The target is the large ribosomal subunit protein bL25 from Cyanobacteriota.

Target sequence: MALTVETKKRPEGSKPKALRRAGFIPANLYGHNGRESISLVVDAKVVERLLKAAAVKKTEIELNIPELEWTGKTILQEVQIHPAKGTPYHISFLATAKG

Starting binder: SDEYTEYDIMDFLFRKYPYAMFQLSGRIIRIIRLLLRKGAEAEVRRVLERLENGKISADEAADELVRILKRYYQ

Folding the sequences together gives this model.
Amino acid sequence: MALTVETKKRPEGSKPKALRRAGFIPANLYGHNGRESISLVVDAKVVERLLKAAAVKKTEIELNIPELEWTGKTILQEVQIHPAKGTPYHISFLATAKG
Amino acid sequence: SDEYTEYDIMDFLFRKYPYAMFQLSGRIIRIIRLLLRKGAEAEVRRVLERLENGKISADEAADELVRILKRYYQ
């Protein structure tokens, strides 16, 4: 079964600490269009469940960005973990279906 | 917030140099964070800018970042 992850475009000018306090984790999507990246935010509870269910660089994730009408197959490329807190502070998604 | 930390700088780097950060391994990204903790932001940004603009390869950038780290961890 593919995991589905809902995301939002990262608000312009948003600060990372304020995002985390509001319950969001910064992320980027790569590989959907050449060198382009899309700045996203993901609900921290969704991220927590995702990391329990998925293996980095292996598990296929269906990523949905409703604001852009974009849905595509991705993997978790990298997850950056705060070493003292043990919590994620950045997530990279890599599109795996070639366009 | 008004706190200035290596994590705020990491967030800036992921936004400013997204193509460069994508090309680097998780190990090298962790080296970048350690360098930021040591105050080497200017040196890190110089490498990332060159990688983002295609002036150096990911392997060359990784080698440079490792060389910078070695200077701080003598």
């Amino acid at each position: 079964m593919a995991l589905t992850v809902e995301t939002k475009k990262r608000p312009e000018g948003s600060k990372p600490k304020a995002l985390r306090r509001a319950g969001f984790i910064p992320a980027n999507l790569y590989g959907h269009n050449g060198r382009e990246s899309i700045s996203l935010v993901v609900d921290a509870k969704v991220v927590e469940r995702l990391l329990k269910a998925a293996a980095v660089k292996k598990t296929e994730i269906e990523l949905n960005i409703p604001e852009l009408e974009w849905t595509g197959k991705t993997i978790l490329q990298e997850v950056q973990i705060h070493p003292a807190k043990g919590t994620p502070y950045h997530i990279s998604f890599l599109a795996t279906a070639k366009g | 917030s008004d706190e200035y930390t290596e994590y705020d700088i990491m967030d800036f780097l992921f936004r400013k140099y997204p193509y460069a950060m994508f090309q680097l391994s998780g190990r090298i990204i962790r080296i970048i964070r350690l360098l930021l903790r040591k105050g080497a932001e200017a040196e890190v940004r110089r490498v990332l800018e060159r990688l983002e603009n295609g002036k150096i390869s990911a392997d060359e950038a990784a080698d440079e970042l490792v060389r910078i780290l070695k200077r701080y961890y003598q």

All structures and effects described here are computed predictions, and none has been confirmed by experiment.

## Design 1: T5D and F14R

In the starting binder, Thr5 is a loop residue with no lasting target contact, while Phe14 in helix 1 rests against the target's Gln80 and His90. The predicted effect of replacing both is strongly negative. No reliable binding pose emerges. Trading an aromatic ring for a charge may be responsible, but the two replacements cannot be separated here.

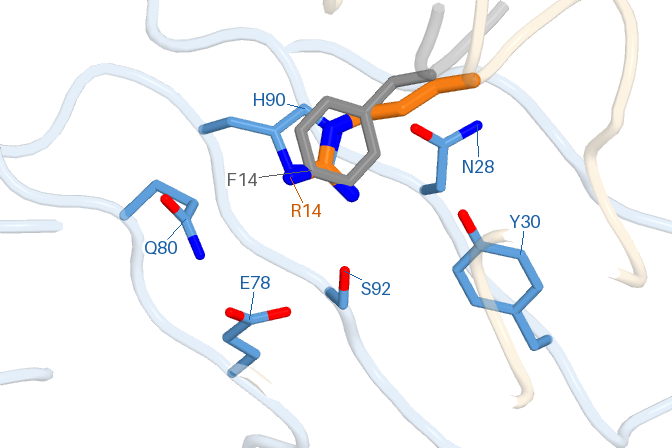
F14R, with the old side chain gray, the new one orange, and target residues including Gln80 and His90 blue. Here and below, any dashes link polar atoms that lie close in one sampled model; the text goes by what most predictions agree on, which may be fewer bonds.

## Design 2: Y7M and F14L

Phe14 now changes along with Tyr7, a helix 1 residue that lies against the target's His82, Pro83 and Tyr89. This design is predicted to bind far worse than the start. It cannot be placed with confidence, which suggests that hydrophobicity alone cannot substitute for one or both rings.

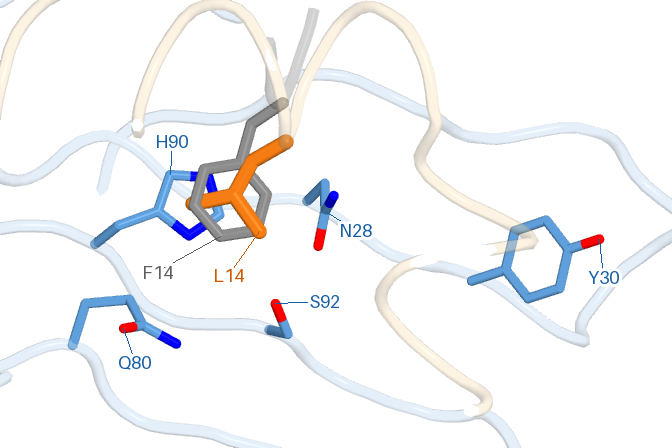
F14L near target residues Gln80 and His90.

## Design 3: Y7L and M10Y

Both Tyr7 and Met10 in helix 1 touch the target's Tyr89. Replacing them is predicted to impair binding, so the start remains the current lead. The pose is uncertain; perhaps a ring at position 10 cannot make up for one removed at position 7.

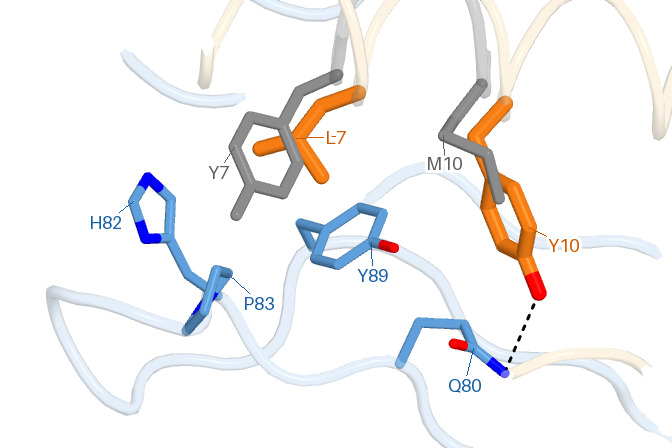
Y7L and M10Y with the target's His82, Pro83 and Tyr89.

## Design 4: D11Y, P18Q and S25V

Asp11 in helix 1 forms a salt bridge with target Arg10 and touches target Pro16. Pro18 in helix 2 meets target Tyr30 and Ser37, and the loop residue Ser25 grazes target Glu78. By the score, the triple replacement is far inferior. No dependable pose remains, possibly because the salt bridge or the compact proline contact is needed.

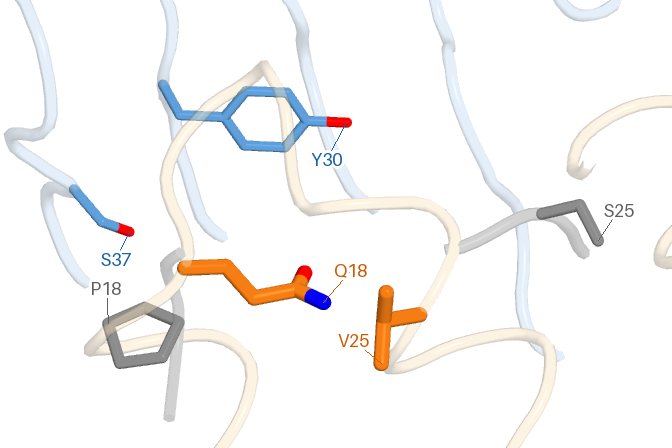
P18Q and S25V, shown with target Tyr30 and Ser37.

## Design 5: L13F and L34R

Neither Leu13 in helix 1 nor Leu34 in helix 3 makes consistent contact with the target. With both replaced, the design is predicted to bind better and becomes the current lead.

The new side chains also lack steady contacts, but binder Tyr19 now reaches target Tyr30, and binder Phe22 gains target Asn28 and Ser92. One or both replacements may act indirectly, by adjusting how helix 2 is presented.

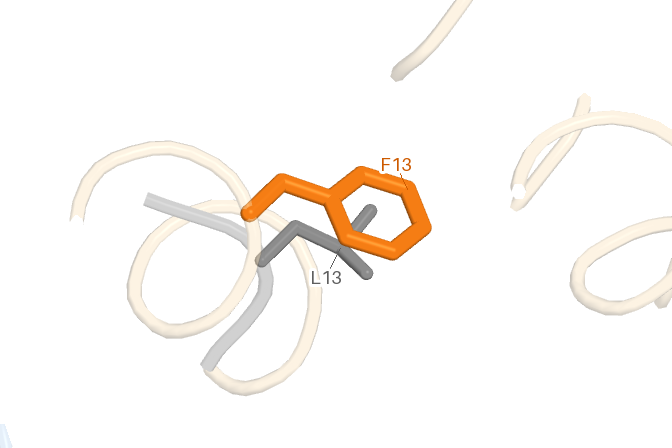
L13F, with no target residue near enough to draw.

## Design 6: F22L

In the current lead, Phe22 of helix 2 nestles among the target's Asn28, Tyr30, Gln77, Ser92, Phe93 and Leu94, with a backbone hydrogen bond to Gln77. Leucine here is predicted to be harmful. It keeps only the packing against Tyr30, Gln77 and Leu94, and helix 3 loses contacts with target Glu78 and Tyr89. The smaller side chain probably covers too little of this broad patch.

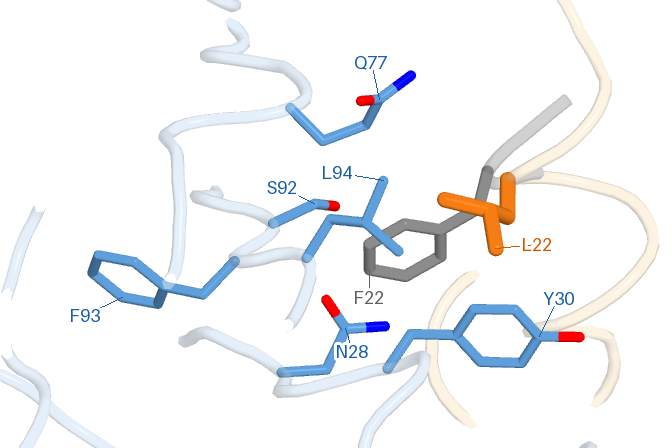
F22L among target residues including Tyr30, Gln77 and Leu94.

## Design 7: F22Y and R33M

This design adds a hydroxyl to the same ring and replaces Arg33 in helix 3, which leans on the target's Pro83 and Tyr89. Predicted binding is much worse. The binder shifts: Tyr22 retains only target Tyr30, Met33 only target Tyr89, and binder Pro18 and Tyr19 both leave Tyr30. The hydroxyl may fit poorly, although the methionine could also be responsible.

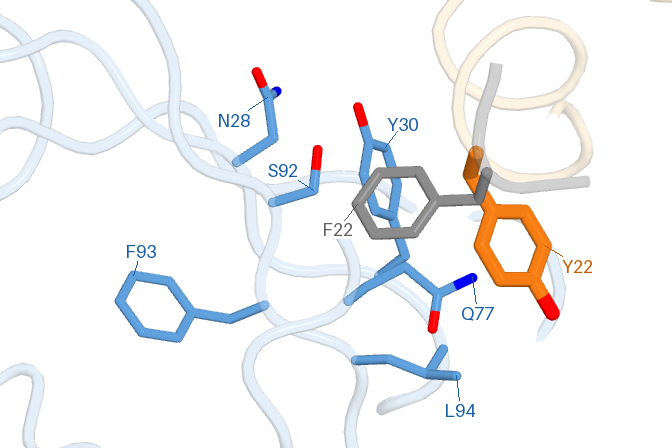
F22Y with the target's Asn28, Tyr30, Gln77 and Leu94.

## Design 8: Y7A and D11E

Y7A removes the ring that touches target His82 and Tyr89, while D11E lengthens the acid paired with target Arg10. Together they are predicted to impair binding severely. The binder finds no convincing placement, and either lost packing or a displaced charge could explain it.

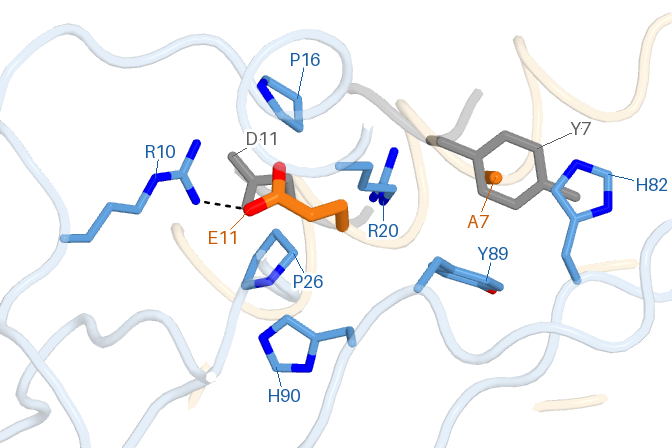
Y7A and D11E near target Arg10, Pro16, His82 and Tyr89.

## Design 9: Y7W

Here Tyr7 alone changes, offering a larger ring to the target's His82 and Tyr89. The predicted effect is strongly negative. Trp7 keeps both partners and adds target Arg20 and Lys85, while binder Arg33 loses target Tyr89. The extra bulk may disturb neighbouring packing, so touching more residues need not mean a better fit.

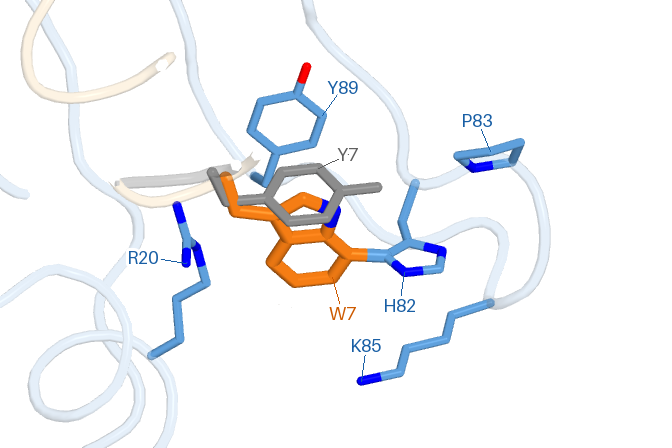
Y7W beside target Arg20, His82, Lys85 and Tyr89.

## Design 10: F14R, I29S and Q74R

Phe14 and the helix 3 residue Ile29 both press against target Gln80, whereas the binder's terminal Gln74 has no regular partner. This combination is predicted to be very harmful. No trustworthy pose results, plausibly because polar side chains replace the hydrophobic cover over Gln80. As in design 1, F14R is not tested alone.

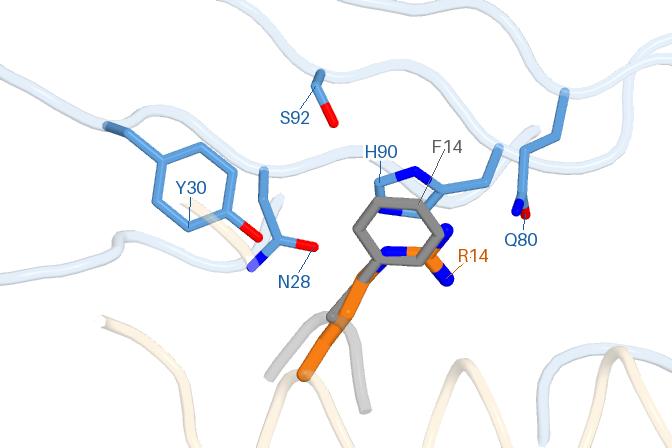
F14R with target Asn28, Tyr30, Gln80 and His90.

## Design 11: R33I

Arg33, which lies along target Pro83 and Tyr89, is now replaced by itself. The design is far inferior by the score. Ile33 loses Pro83 and only brushes Tyr89. Arginine's long side chain is useful for packing as well as charge, and a short, branched one probably lacks the reach.

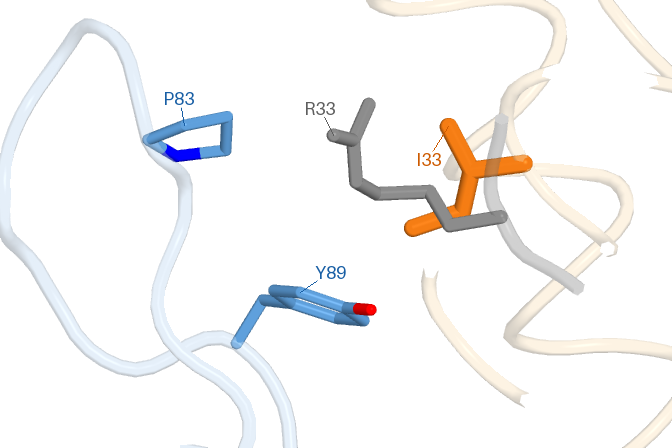
R33I opposite the target's Pro83 and Tyr89.

## Design 12: G26S

Gly26 in helix 3 makes a backbone hydrogen bond to target Glu78. With serine there, the design is predicted to bind worse. Ser26 still hydrogen-bonds to Glu78, but binder Phe22 loses target Phe93. Even a small side chain may hinder the close approach that glycine permits.

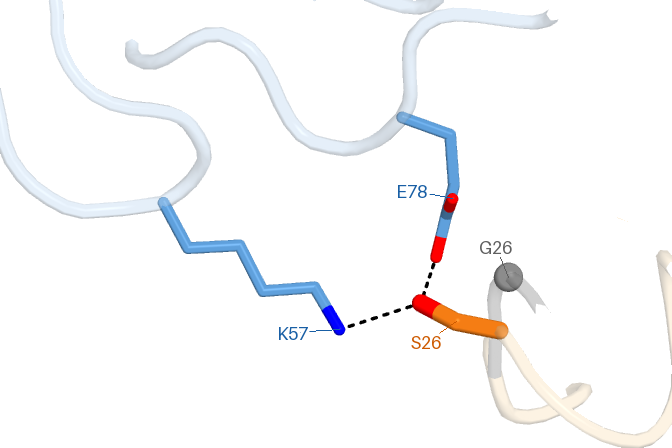
G26S near target Lys57 and Glu78.

## Design 13: D11E

On its own, this replacement keeps the charge of Asp11, the partner of target Arg10 and Pro16, and adds one methylene group. It is predicted to impair binding greatly. The pose becomes unreliable, suggesting that the carboxylate must sit at a particular distance from the helix.

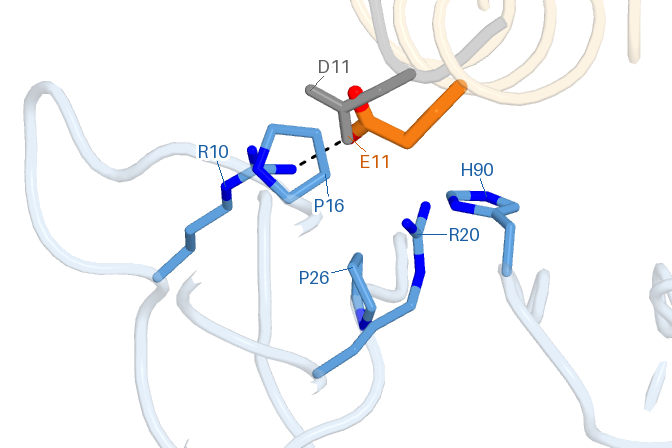
D11E with target Arg10, Pro16 and Arg20.

## Design 14: D11Q

Glutamine puts a longer, neutral amide in place of the aspartate facing target Arg10. The predicted effect is again strongly negative, and no clear pose emerges. Since glutamate fares badly too, this site appears to need aspartate's short reach, probably along with its charge.

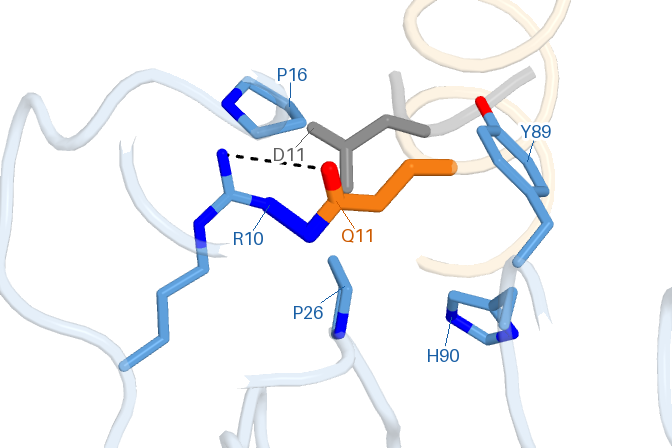
D11Q near target Arg10, Pro16 and His90.

## Design 15: Y19W, S25D and E52T

Tyr19 in helix 2 touches target Tyr30 and Arg35, Ser25 skims target Glu78, and Glu52 in helix 4 has a backbone hydrogen bond to Arg35. Replacing all three is predicted to improve binding, and this design becomes the current lead.

Trp19 lies against Arg35, while Asp25 and Thr52 make only glancing contact with Glu78 and Arg35, respectively. Binder Pro18 gains a backbone hydrogen bond to Tyr30, although Phe22 gives up target Asn28, Ser92 and Phe93. Tryptophan's broad, electron-rich ring may suit the arginine, but its share of the gain is not isolated.

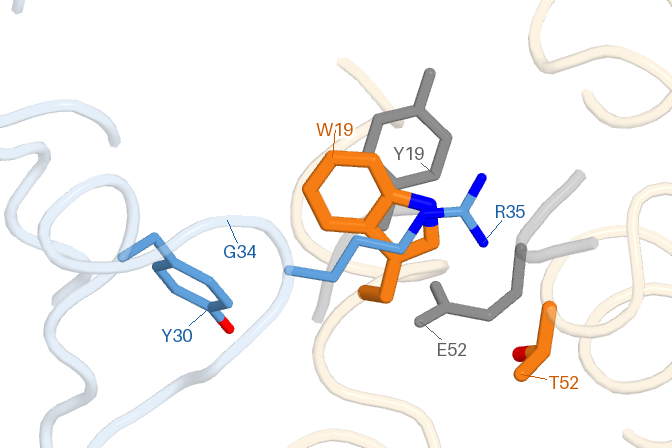
Y19W and E52T beside target Tyr30, Gly34 and Arg35.

## Design 16: T5D

Thr5, in the binder's N-terminal loop, has no stable target partner. Aspartate here is predicted to be helpful and is carried into the current lead. Asp5 forms a salt bridge with target Lys17, and binder Asp2 gains one with target Arg21. The added charge likely draws the loop toward this basic helix. That points to F14R as the problem in design 1, though the background differs.

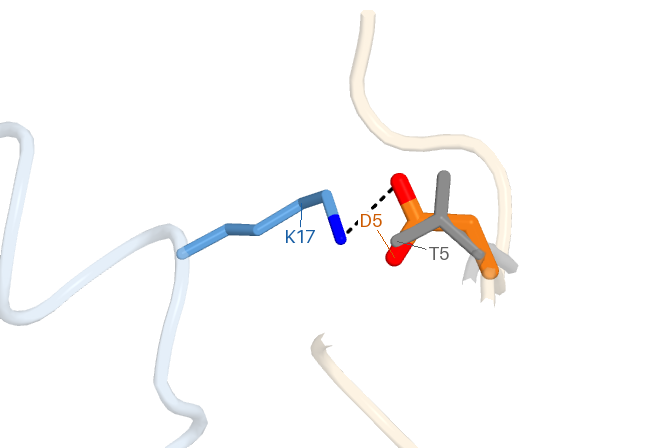
T5D with the target's Lys17.

## Design 17: T52E

Thr52, only lightly in contact with target Arg35, returns to glutamate. The design is predicted to bind far worse, so threonine stays. Glu52 makes a salt bridge and a backbone hydrogen bond with Arg35, and binder Asp8 gains target Pro16 and Arg20, while Asp2 loses its bridge to target Arg21. These contacts do not readily explain so large a drop.

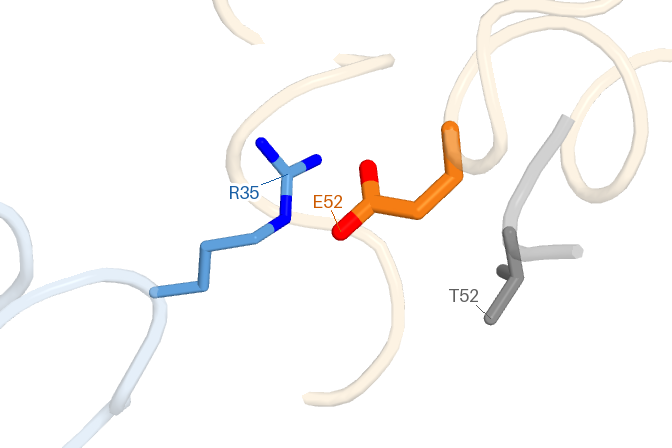
T52E with the target's Arg35.

## What the predictions favor

Design 16 is the best overall and is predicted to bind far better than the start. It carries T5D, L13F, Y19W, S25D, L34R and E52T.

Final binder: SDEYDEYDIMDFFFRKYPWAMFQLDGRIIRIIRRLLRKGAEAEVRRVLERLTNGKISADEAADELVRILKRYYQ

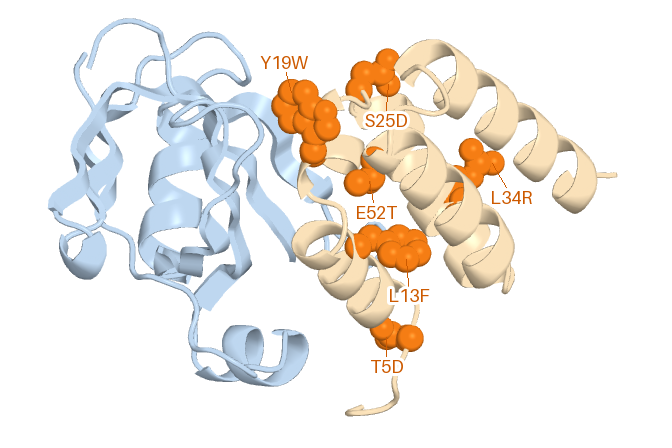
The final complex, with the target pale blue, the binder pale orange and the changed side chains as orange spheres.

The predictions favor a binder with well-fitted aromatic rings: Tyr7 against target His82 and Tyr89, Phe14 against Gln80 and His90, Trp19 against Arg35, and Phe22 against Tyr30, Gln77 and Leu94. The binder's Met10, Pro18, Ile29 and long Arg33 complete the packing, and Gly26 allows a close approach to target Glu78.

Short acidic side chains suit the target's basic patch, with binder Asp11 pairing with Arg10, Asp5 and Asp8 with Lys17, and Asp2 with Arg21. Away from the interface, the binder's Phe13 and Arg34 are favored as a pair.

The changes to avoid in the binder are resizing the rings at 7 and 22, lengthening Asp11, shortening Arg33, adding a side chain at 26 and, in the final background, restoring glutamate at 52. Removing the ring at 14 also looks costly, though it is tested only in combination.